# Mutating a nanobody against a bleomycin resistance protein

A phenylalanine projects from a loop of the bleomycin resistance protein of Actinomycetes, and the starting nanobody gathers aromatic rings and small side chains around it. On the neighboring strand, this target also offers a tryptophan and a histidine.

Target sequence: MDEEAIPVLRVADAAAAVRWYARLGFAAQWEHRFEPGLPAFVEVARGRVRLFLSEHAGDARPDTLVYLRVTDVDAVAAEFGVRVGEVPWAREVELRDPDGNRLRVGTPSG

Starting nanobody: EVQLVESGGGLVKPGGSLRLSCAASGFTVSKAFMAWFRQAPGKEREFVSAIYFRGITYYADSVKGRFTISRDNAKNSLYLQMNSLRAEDTAVYYCAASLPDDGSSSFRSFKTYWGQGTLVTVSS

Predicted complex (target, then binder):
């Protein structure tokens, strides 16, 4: 068994969030609702990187920061129309999803 | 085989309390999405409460502040503590568990299993 850490992000509308995270290369893996109209819980994945998106009140807190290490931050910057910043160890952008969660996305400097 | 067996229903006066239990077998409750639903005579089944992994709970507006869902992983059981009961809470209460369906596609689906129900009657 490979151990993982999977961030859980608070979202108001899982379908809208899935569309937003698709721009960052994530694809929905599964969605759970007990009935139509009840809150959803969704897993999205980009390669081996996974996130949970939760509509449930009191589950994940809003305004969560996640750092994503990716191979090509320039592609991310182009998709979102943002400038790449530079720190001593990486080239990075910071994004906000529709619910205010922050995604800091970086490519290590080699 | 997945089984869910509810117990703890009965007759209670308005303002009273009851605790419902749901004994699960064939799966581990901590690995499922667990919920209580209820069905009053002549009405459609409606959501009452759910507990997801990590203990996150969710409640229908009509029961918030009065009902508490919980689980006991050691006893593999789900509970519903019902306080301040009202006539409108009269219903058959069902335990539900939603488990992964083990599909072979890249998109996982879930199957929901139901107990047979336990009757709660709130009457003077």

All structures here, and all verdicts on whether a mutation strengthens, weakens or preserves binding, are computed rather than measured. Numbering runs sequentially along each chain, without an antibody scheme, and residues belong to the binder unless labeled as the target's.

That loop phenylalanine is target F34, and the strand residues are target W30 and H32. Each mutant is made from and compared with the parent sequence, meaning the best design so far.

## Mutant 1: P to L at position 100

P100, in CDR3, has no steady contact with the target. Consider leucine in its place. Relative to the parent sequence, predicted affinity is neither appreciably raised nor lowered.

L100 reaches target W30, but this added nonpolar contact brings no evident benefit, and the parent stays.

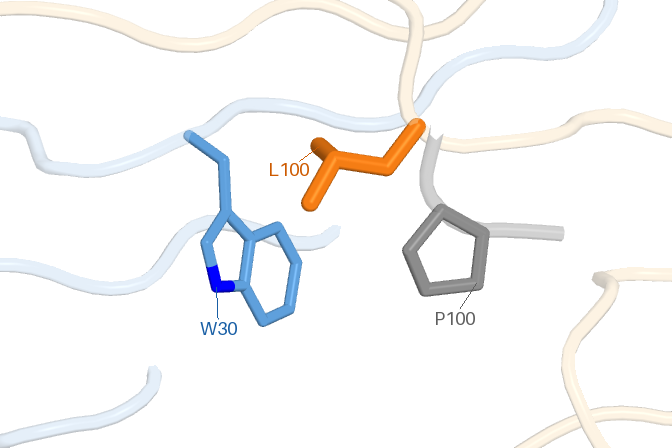
P to L at position 100 beside target W30, with the old side chain gray, the new one orange and the target blue. The close-ups each come from a single predicted structure, whose polar contacts are dashed; the description keeps to bonds found in a majority of the models.

## Mutant 2: A to D at position 35, Y to T at 52, F to W at 107

A35 in CDR1 and Y52 in CDR2 both touch target F34, and Y52 also meets target H56. F107 in CDR3 lies along target A28, Q29 and W30. Our model estimates that the three mutations diminish binding, so they are dropped.

The mutant cannot be placed reliably on the target. A charged aspartate beside a phenyl ring could be costly, although the other mutations may contribute.

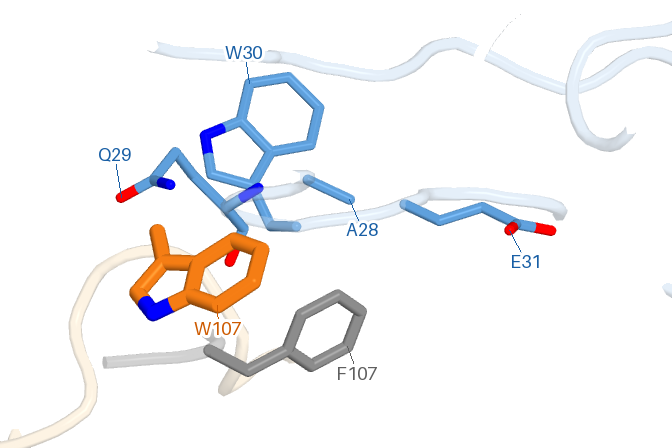
F to W at position 107, laid onto the parent's pose, with target A28, Q29, W30 and E31.

## Mutant 3: Y to A at position 52, S to H at 98, P to L at 100

Y52 rests against target F34 and H56, while P100 lacks a steady partner. S98, in CDR3, hydrogen-bonds to target H32 and touches target F34. Set against the parent sequence, this mutant is found to have superior predicted binding, and all three mutations are carried forward.

A52 retains only the contact with target F34, H98 keeps serine's partners and hydrogen bond, and L100 meets target W30. In the framework, F47 gains target E35 while F37 loses target F34. Since L100 alone makes little difference, the gain probably involves position 52, position 98 or the combination.

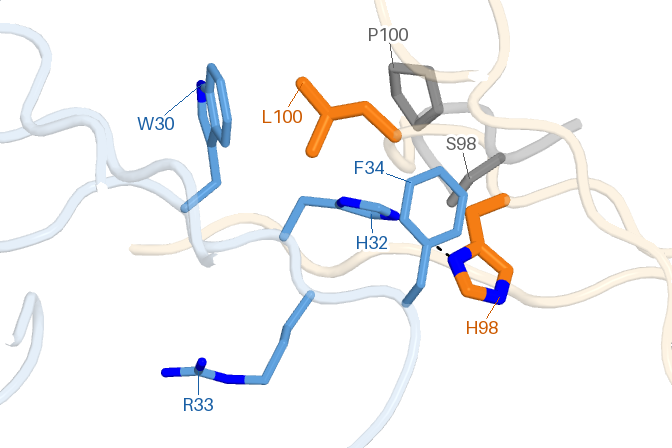
S to H at position 98 and P to L at 100, with target W30, H32, R33 and F34.

## Mutant 4: F to L at position 33, F to M at 107, R to I at 108

F33 in CDR1 presses against target H32 and F34. F107 covers target A28 through W30, and R108 forms a backbone-to-backbone hydrogen bond with target Q29. According to the prediction, this mutant binds far worse than the parent sequence, which is kept.

No dependable complex emerges. Removing two flat rings may leave the target's strand poorly covered, but no single mutation can be blamed.

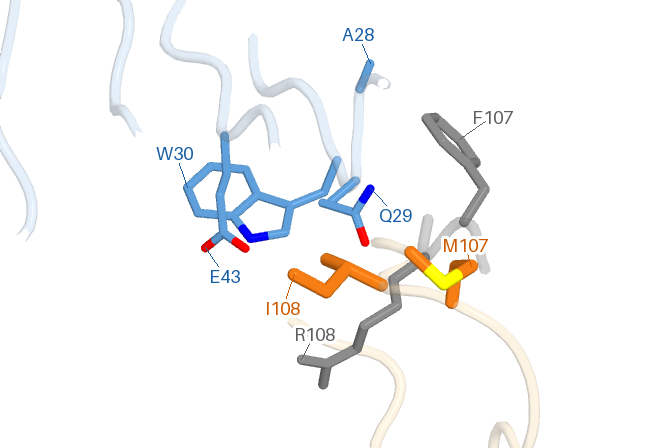
R to I at position 108 and F to M at 107, laid onto the parent's pose, with target A28, Q29, W30 and E43.

## Mutant 5: H to L at position 98, F to Y at 107, F to N at 110

All three sites are in CDR3. H98 hydrogen-bonds to target H32 and touches target F34, F107 spans target A28 through W30, and F110 continues over target W30, E31 and H32. The mutations leave the binder's modelled hold much looser and are discarded.

The binding geometry is uncertain. One suspect is N110, since a small polar amide is a poor substitute for a ring lying against tryptophan.

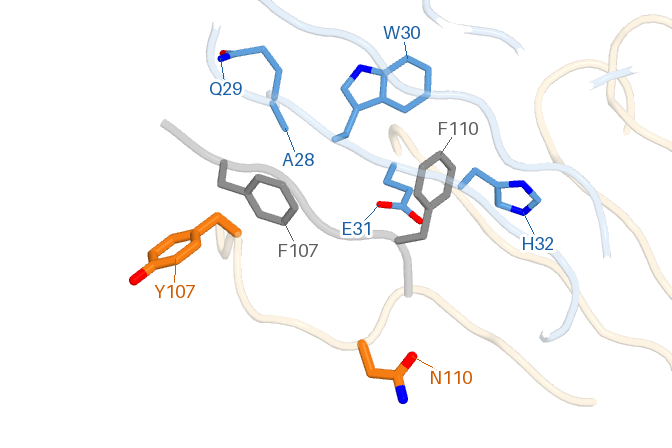
F to Y at position 107 and F to N at 110, laid onto the parent's pose, with target A28 through H32.

## Mutant 6: F to R at position 33, R to Q at 54, F to V at 110

F33 contacts target H32 and F34, R54 in CDR2 only grazes target D59, and F110 lies over target W30 through H32. After these mutations, the binder is expected to show a large loss in affinity, so the parent stands.

There is no trustworthy pose to inspect. Trading two rings for a charged chain and a short branched one plausibly weakens the packing around target H32.

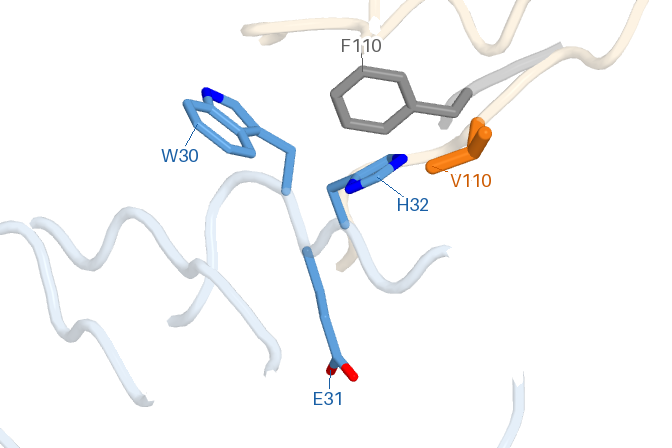
F to V at position 110, laid onto the parent's pose, with target W30, E31 and H32.

## Mutant 7: F to M at position 110

Consider methionine alone in place of F110, the ring over target W30, E31 and H32. Relative to the parent sequence, predicted affinity is lowered, and F110 stays.

The new contacts cannot be assigned with confidence. Methionine is hydrophobic but flexible, so the loss suggests that this patch prefers a rigid, flat face. That fits the losses in the mutants carrying N110 and V110.

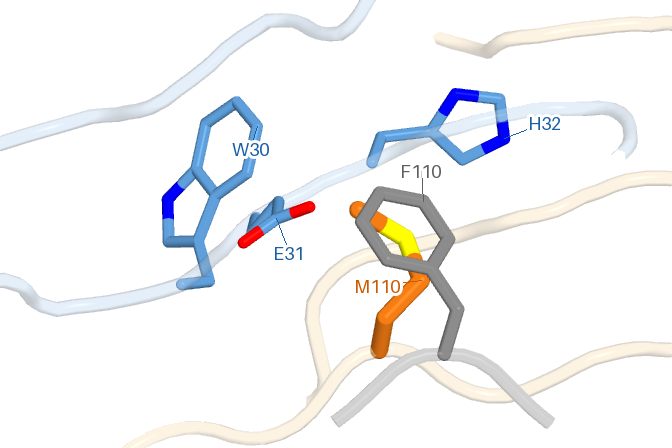
F to M at position 110, with target W30, E31 and H32.

## Mutant 8: M to I at position 34, A to I at 50, F to S at 107

The binder's M34, in CDR1, scarcely reaches target F34, whereas A50 in CDR2 sits against it. F107 covers target A28 through W30. Our model estimates that these mutations greatly diminish binding, and none is kept.

The mutant finds no convincing placement. Isoleucine at 50 may crowd target F34, and serine at 107 may uncover the strand, but these effects cannot be separated.

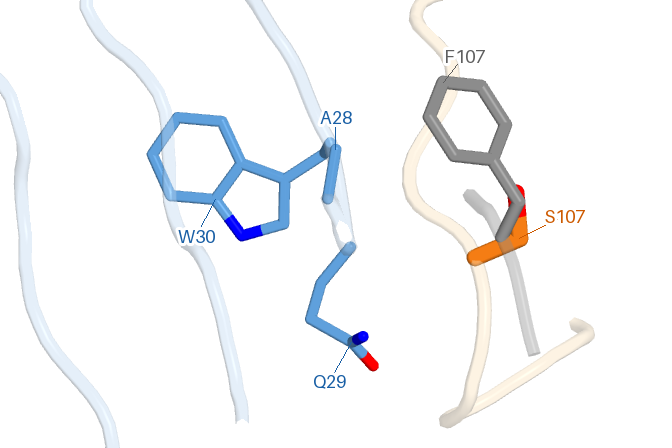
F to S at position 107, laid onto the parent's pose, with target A28, Q29 and W30.

## Mutant 9: R to L at position 54

R54 makes only glancing contact with target D59, despite their opposite charges. Set against the parent sequence, the leucine mutant has far superior computed binding and becomes the new parent.

L54 nestles against target V8, F41 and D59. Elsewhere, F33 gains target W30 and F41, and F53 gains target F52. Leucine probably suits this largely nonpolar patch better than charged arginine does, letting the nearby rings settle closer.

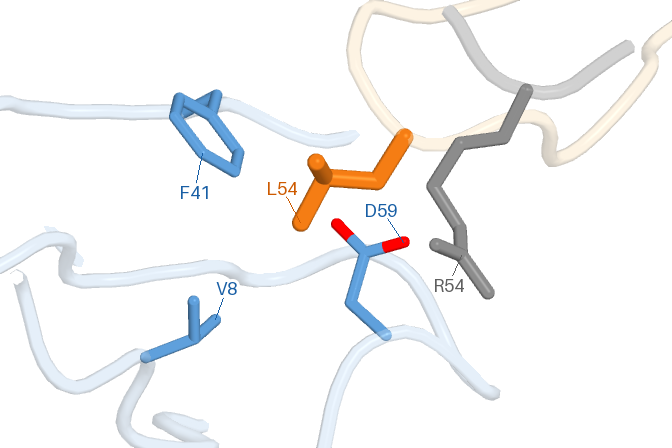
R to L at position 54, with target V8, F41 and D59.

## Mutant 10: R to L at position 108

R108, in CDR3, pairs its backbone with that of target Q29. According to the prediction, the leucine mutant binds worse than the parent sequence, so arginine remains.

L108 preserves the hydrogen bond and adds contact with target W30. The contacts do not explain the loss.

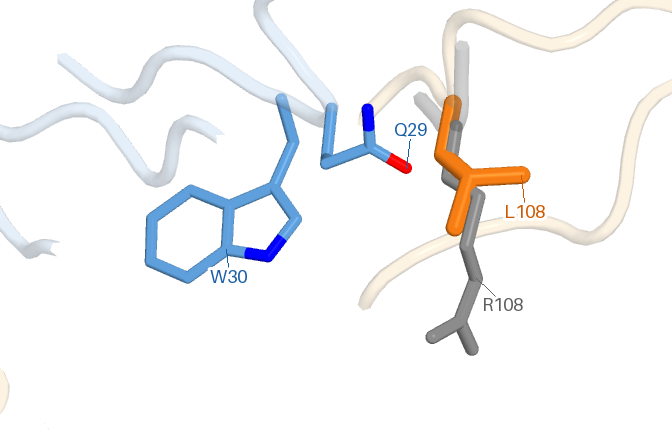
R to L at position 108, with target Q29 and W30.

## Mutant 11: F to S at position 33, Y to N at 58, H to S at 98

F33 now touches target W30, H32, F34 and F41. Y58 in CDR2 lies against target L38 and P39 and hydrogen-bonds to target H56, while H98 engages target H32 and F34. Shrinking all three leaves the predicted hold much looser, and the parent is retained.

S33 reaches only target F34, N58 keeps only its hydrogen bond, and S98 preserves histidine's contacts. F53 trades target F41 and F52 for target H32, F37 regains target F34, and F47 loses target E35. With the hydrogen bonds intact, lost packing is the likelier cause.

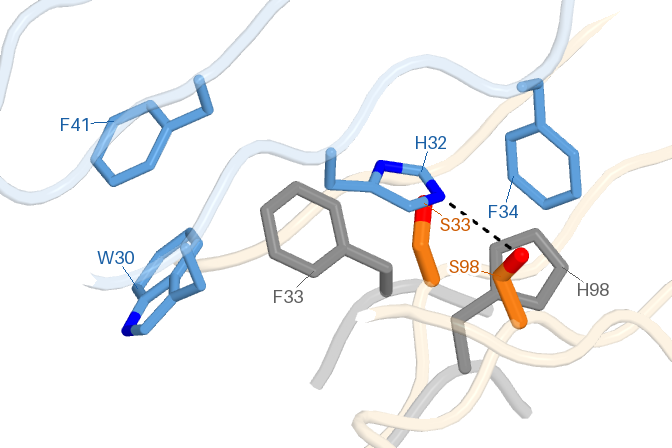
F to S at position 33 and H to S at 98, with target W30, H32, F34 and F41.

## Mutant 12: A to V at position 52

In the current parent, A52 just brushes target F34 and H56. After mutation to valine, the binder is expected to show a loss in affinity, so alanine stays.

V52 rests against target F34, as does F47, and I56 meets target D59. However, L54 loses target V8, F41 and D59. The branched side chain may nudge CDR2, gaining a local contact at the expense of a more valuable patch.

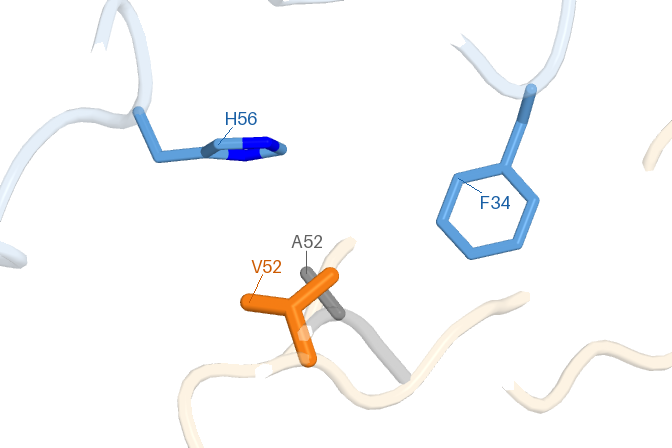
A to V at position 52, with target F34 and H56.

## Mutant 13: F to Y at position 107

Consider tyrosine at 107, which adds a hydroxyl to the ring covering target A28, Q29 and W30. Predicted affinity is essentially neither raised nor lowered, and the parent keeps F107.

Y107 touches the same residues, suggesting that the ring does the work and the hydroxyl is simply tolerated.

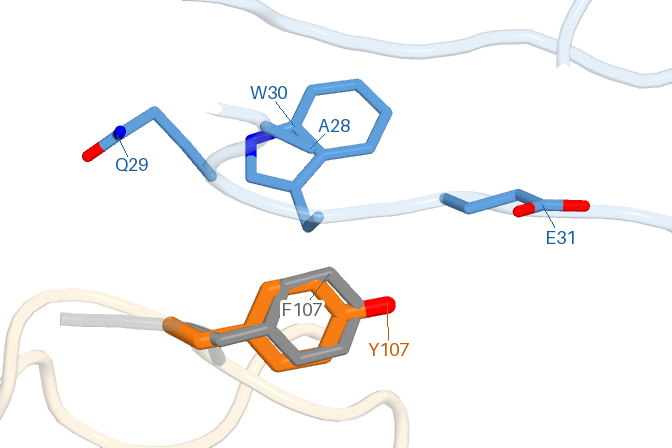
F to Y at position 107, with target A28, Q29, W30 and E31.

## Mutant 14: L to Y at position 54, Y to F at 58, H to S at 98

L54 contacts target V8, F41 and D59. Y58 meets target L38, P39 and H56, and H98 meets target H32 and F34, each hydrogen-bonding to its histidine partner. Our model estimates that the mutations sharply diminish binding, and they are set aside.

The binder shifts on the target. Y54 merely skims target E43, F58 touches target F41 and H56 without a hydrogen bond, and S98 keeps histidine's contacts. F53 loses target F41 and F52, F47 loses target E35, and F37 gains target F34. Poor fit at 54 or the missing hydroxyl at 58 could drive the shift.

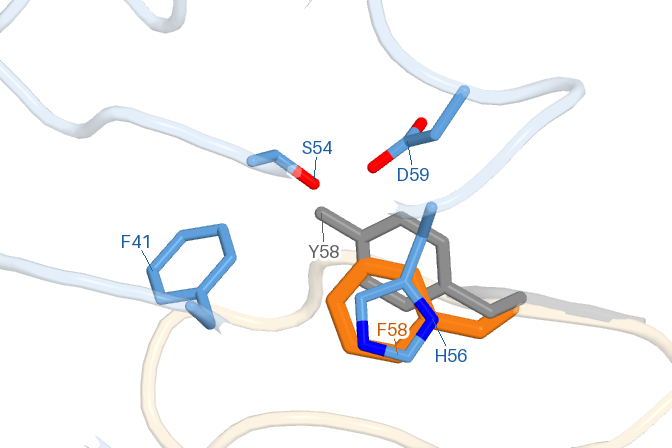
Y to F at position 58, with the parent laid onto the new pose, beside target F41, S54, H56 and D59.

## Mutant 15: L to V at position 100

L100 leans on target W30. Set against the parent sequence, the valine mutant has inferior predicted binding and is not kept.

V100 still touches target W30, so the contacts offer no explanation. Branching next to the backbone might disturb CDR3 in a way that neither leucine nor the original proline does.

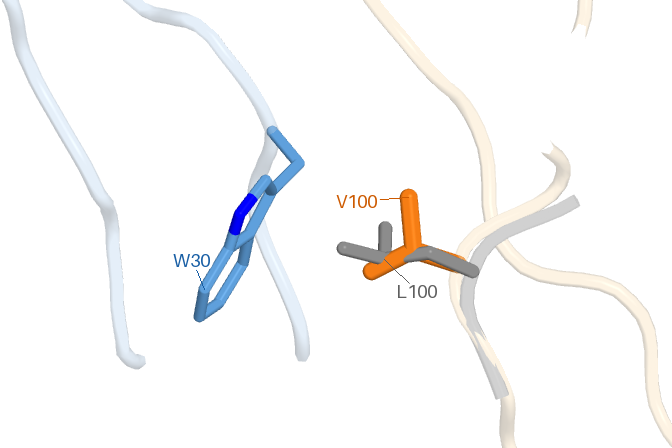
L to V at position 100, with target W30.

## Mutant 16: F to L at position 33, L to Y at 54, F to Y at 107

F33 bridges target W30, H32, F34 and F41, L54 meets target V8, F41 and D59, and F107 covers target A28 through W30. According to the prediction, this mutant binds far worse than the parent sequence, which stands.

L33 keeps only target H32 and F34, Y54 keeps only target F41, and Y107 retains its partners. F53 exchanges target F52 for target W30 and H32, and I56 loses target G58. Because Y107 alone is tolerated, suspicion falls on positions 33 and 54.

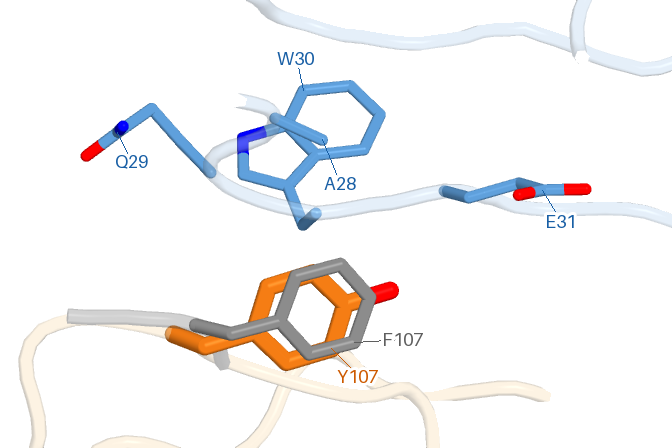
F to Y at position 107 in this triple mutant, with target A28, Q29, W30 and E31.

## Mutant 17: H to W at position 98

H98 sits against target H32 and F34, hydrogen-bonding to the former. Tryptophan leaves the modelled hold about as it was, so histidine remains.

W98 keeps both neighbors but loses the hydrogen bond. Either that bond contributes little or the larger ring compensates for it.

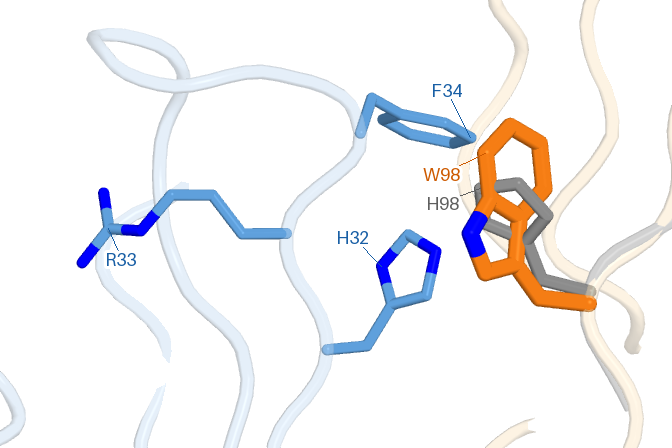
H to W at position 98, with target H32, R33 and F34.

## Mutant 18: I to S at position 56

I56, in CDR2, touches target G58. After mutation to serine, the binder is expected to show a gain in affinity, and this mutant becomes the parent sequence.

S56 lies against target H56 and hydrogen-bonds to target D59. A small side chain with a hydroxyl probably suits this polar loop better than a bulky hydrocarbon does.

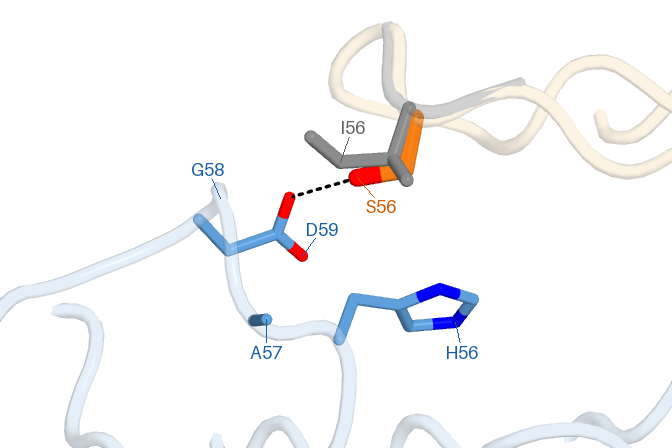
I to S at position 56, with target H56, A57, G58 and D59.

## Mutant 19: L to Y at position 54

L54 fits against target V8, F41 and D59. Tyrosine, now introduced alone, leaves the predicted hold much looser, and leucine is retained.

Y54 touches target F41 and D59 but misses target V8. F33 loses target W30 and F41, and F53 loses target F52, the very contacts that arrive with leucine. The larger, polar-tipped ring probably prevents close seating, which also fits both earlier mutants containing Y54.

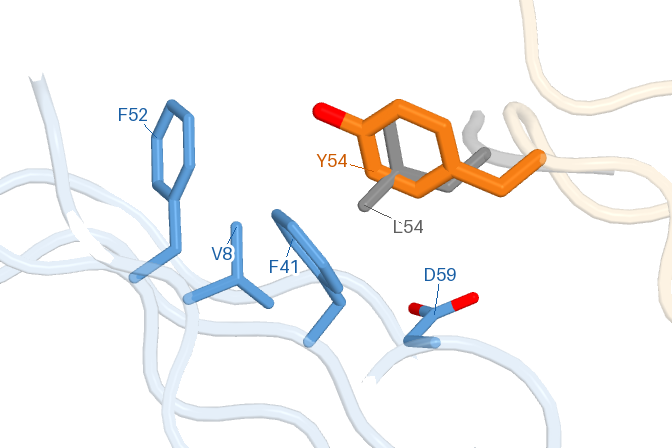
L to Y at position 54, with target V8, F41, F52 and D59.

## What this target wants from a binder

The best design is mutant 18, predicted to bind far better than the starting nanobody. It carries Y to A at position 52, R to L at 54, I to S at 56, S to H at 98 and P to L at 100.

Final sequence: EVQLVESGGGLVKPGGSLRLSCAASGFTVSKAFMAWFRQAPGKEREFVSAIAFLGSTYYADSVKGRFTISRDNAKNSLYLQMNSLRAEDTAVYYCAAHLLDDGSSSFRSFKTYWGQGTLVTVSS

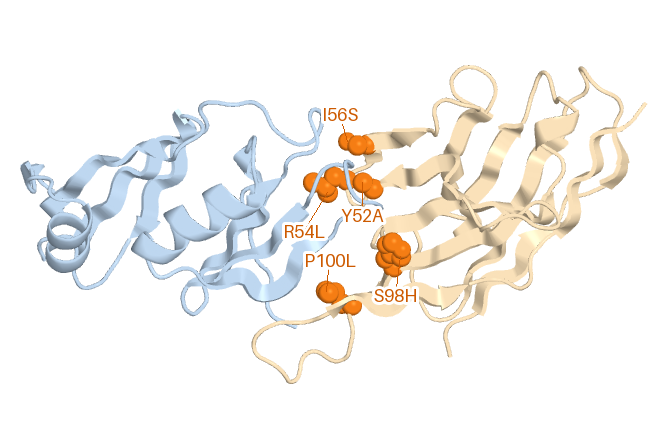
The final complex, with the target pale blue, the binder pale orange and the side chains that differ from the start as orange spheres.

The predictions favor aromatic cover for the target's surface from A28 to F34, supplied by F33, F107 and F110. A single mutation supports the ring at 110, whereas the case for rings at 33 and 107 rests on combined mutations. Tyrosine serves about as well as phenylalanine at 107, and tryptophan about as well as histidine at 98.

In CDR2, the predictions most strongly favor leucine at 54, against target V8 and F41, with F53 alongside. They also favor serine at 56, hydrogen-bonded to target D59, and alanine over valine at 52. Y58 reaches target L38, P39 and H56, and A35 and A50 leave room for target F34, although none of these is tested alone.

The computed results argue against arginine or tyrosine at 54, valine at 52 or 100, leucine at 108 and methionine at 110. Overall, they favor well-fitted nonpolar side chains on the target's aromatic patches and hydrogen-bonding groups at its polar loop, and an added contact alone is no promise of tighter predicted binding.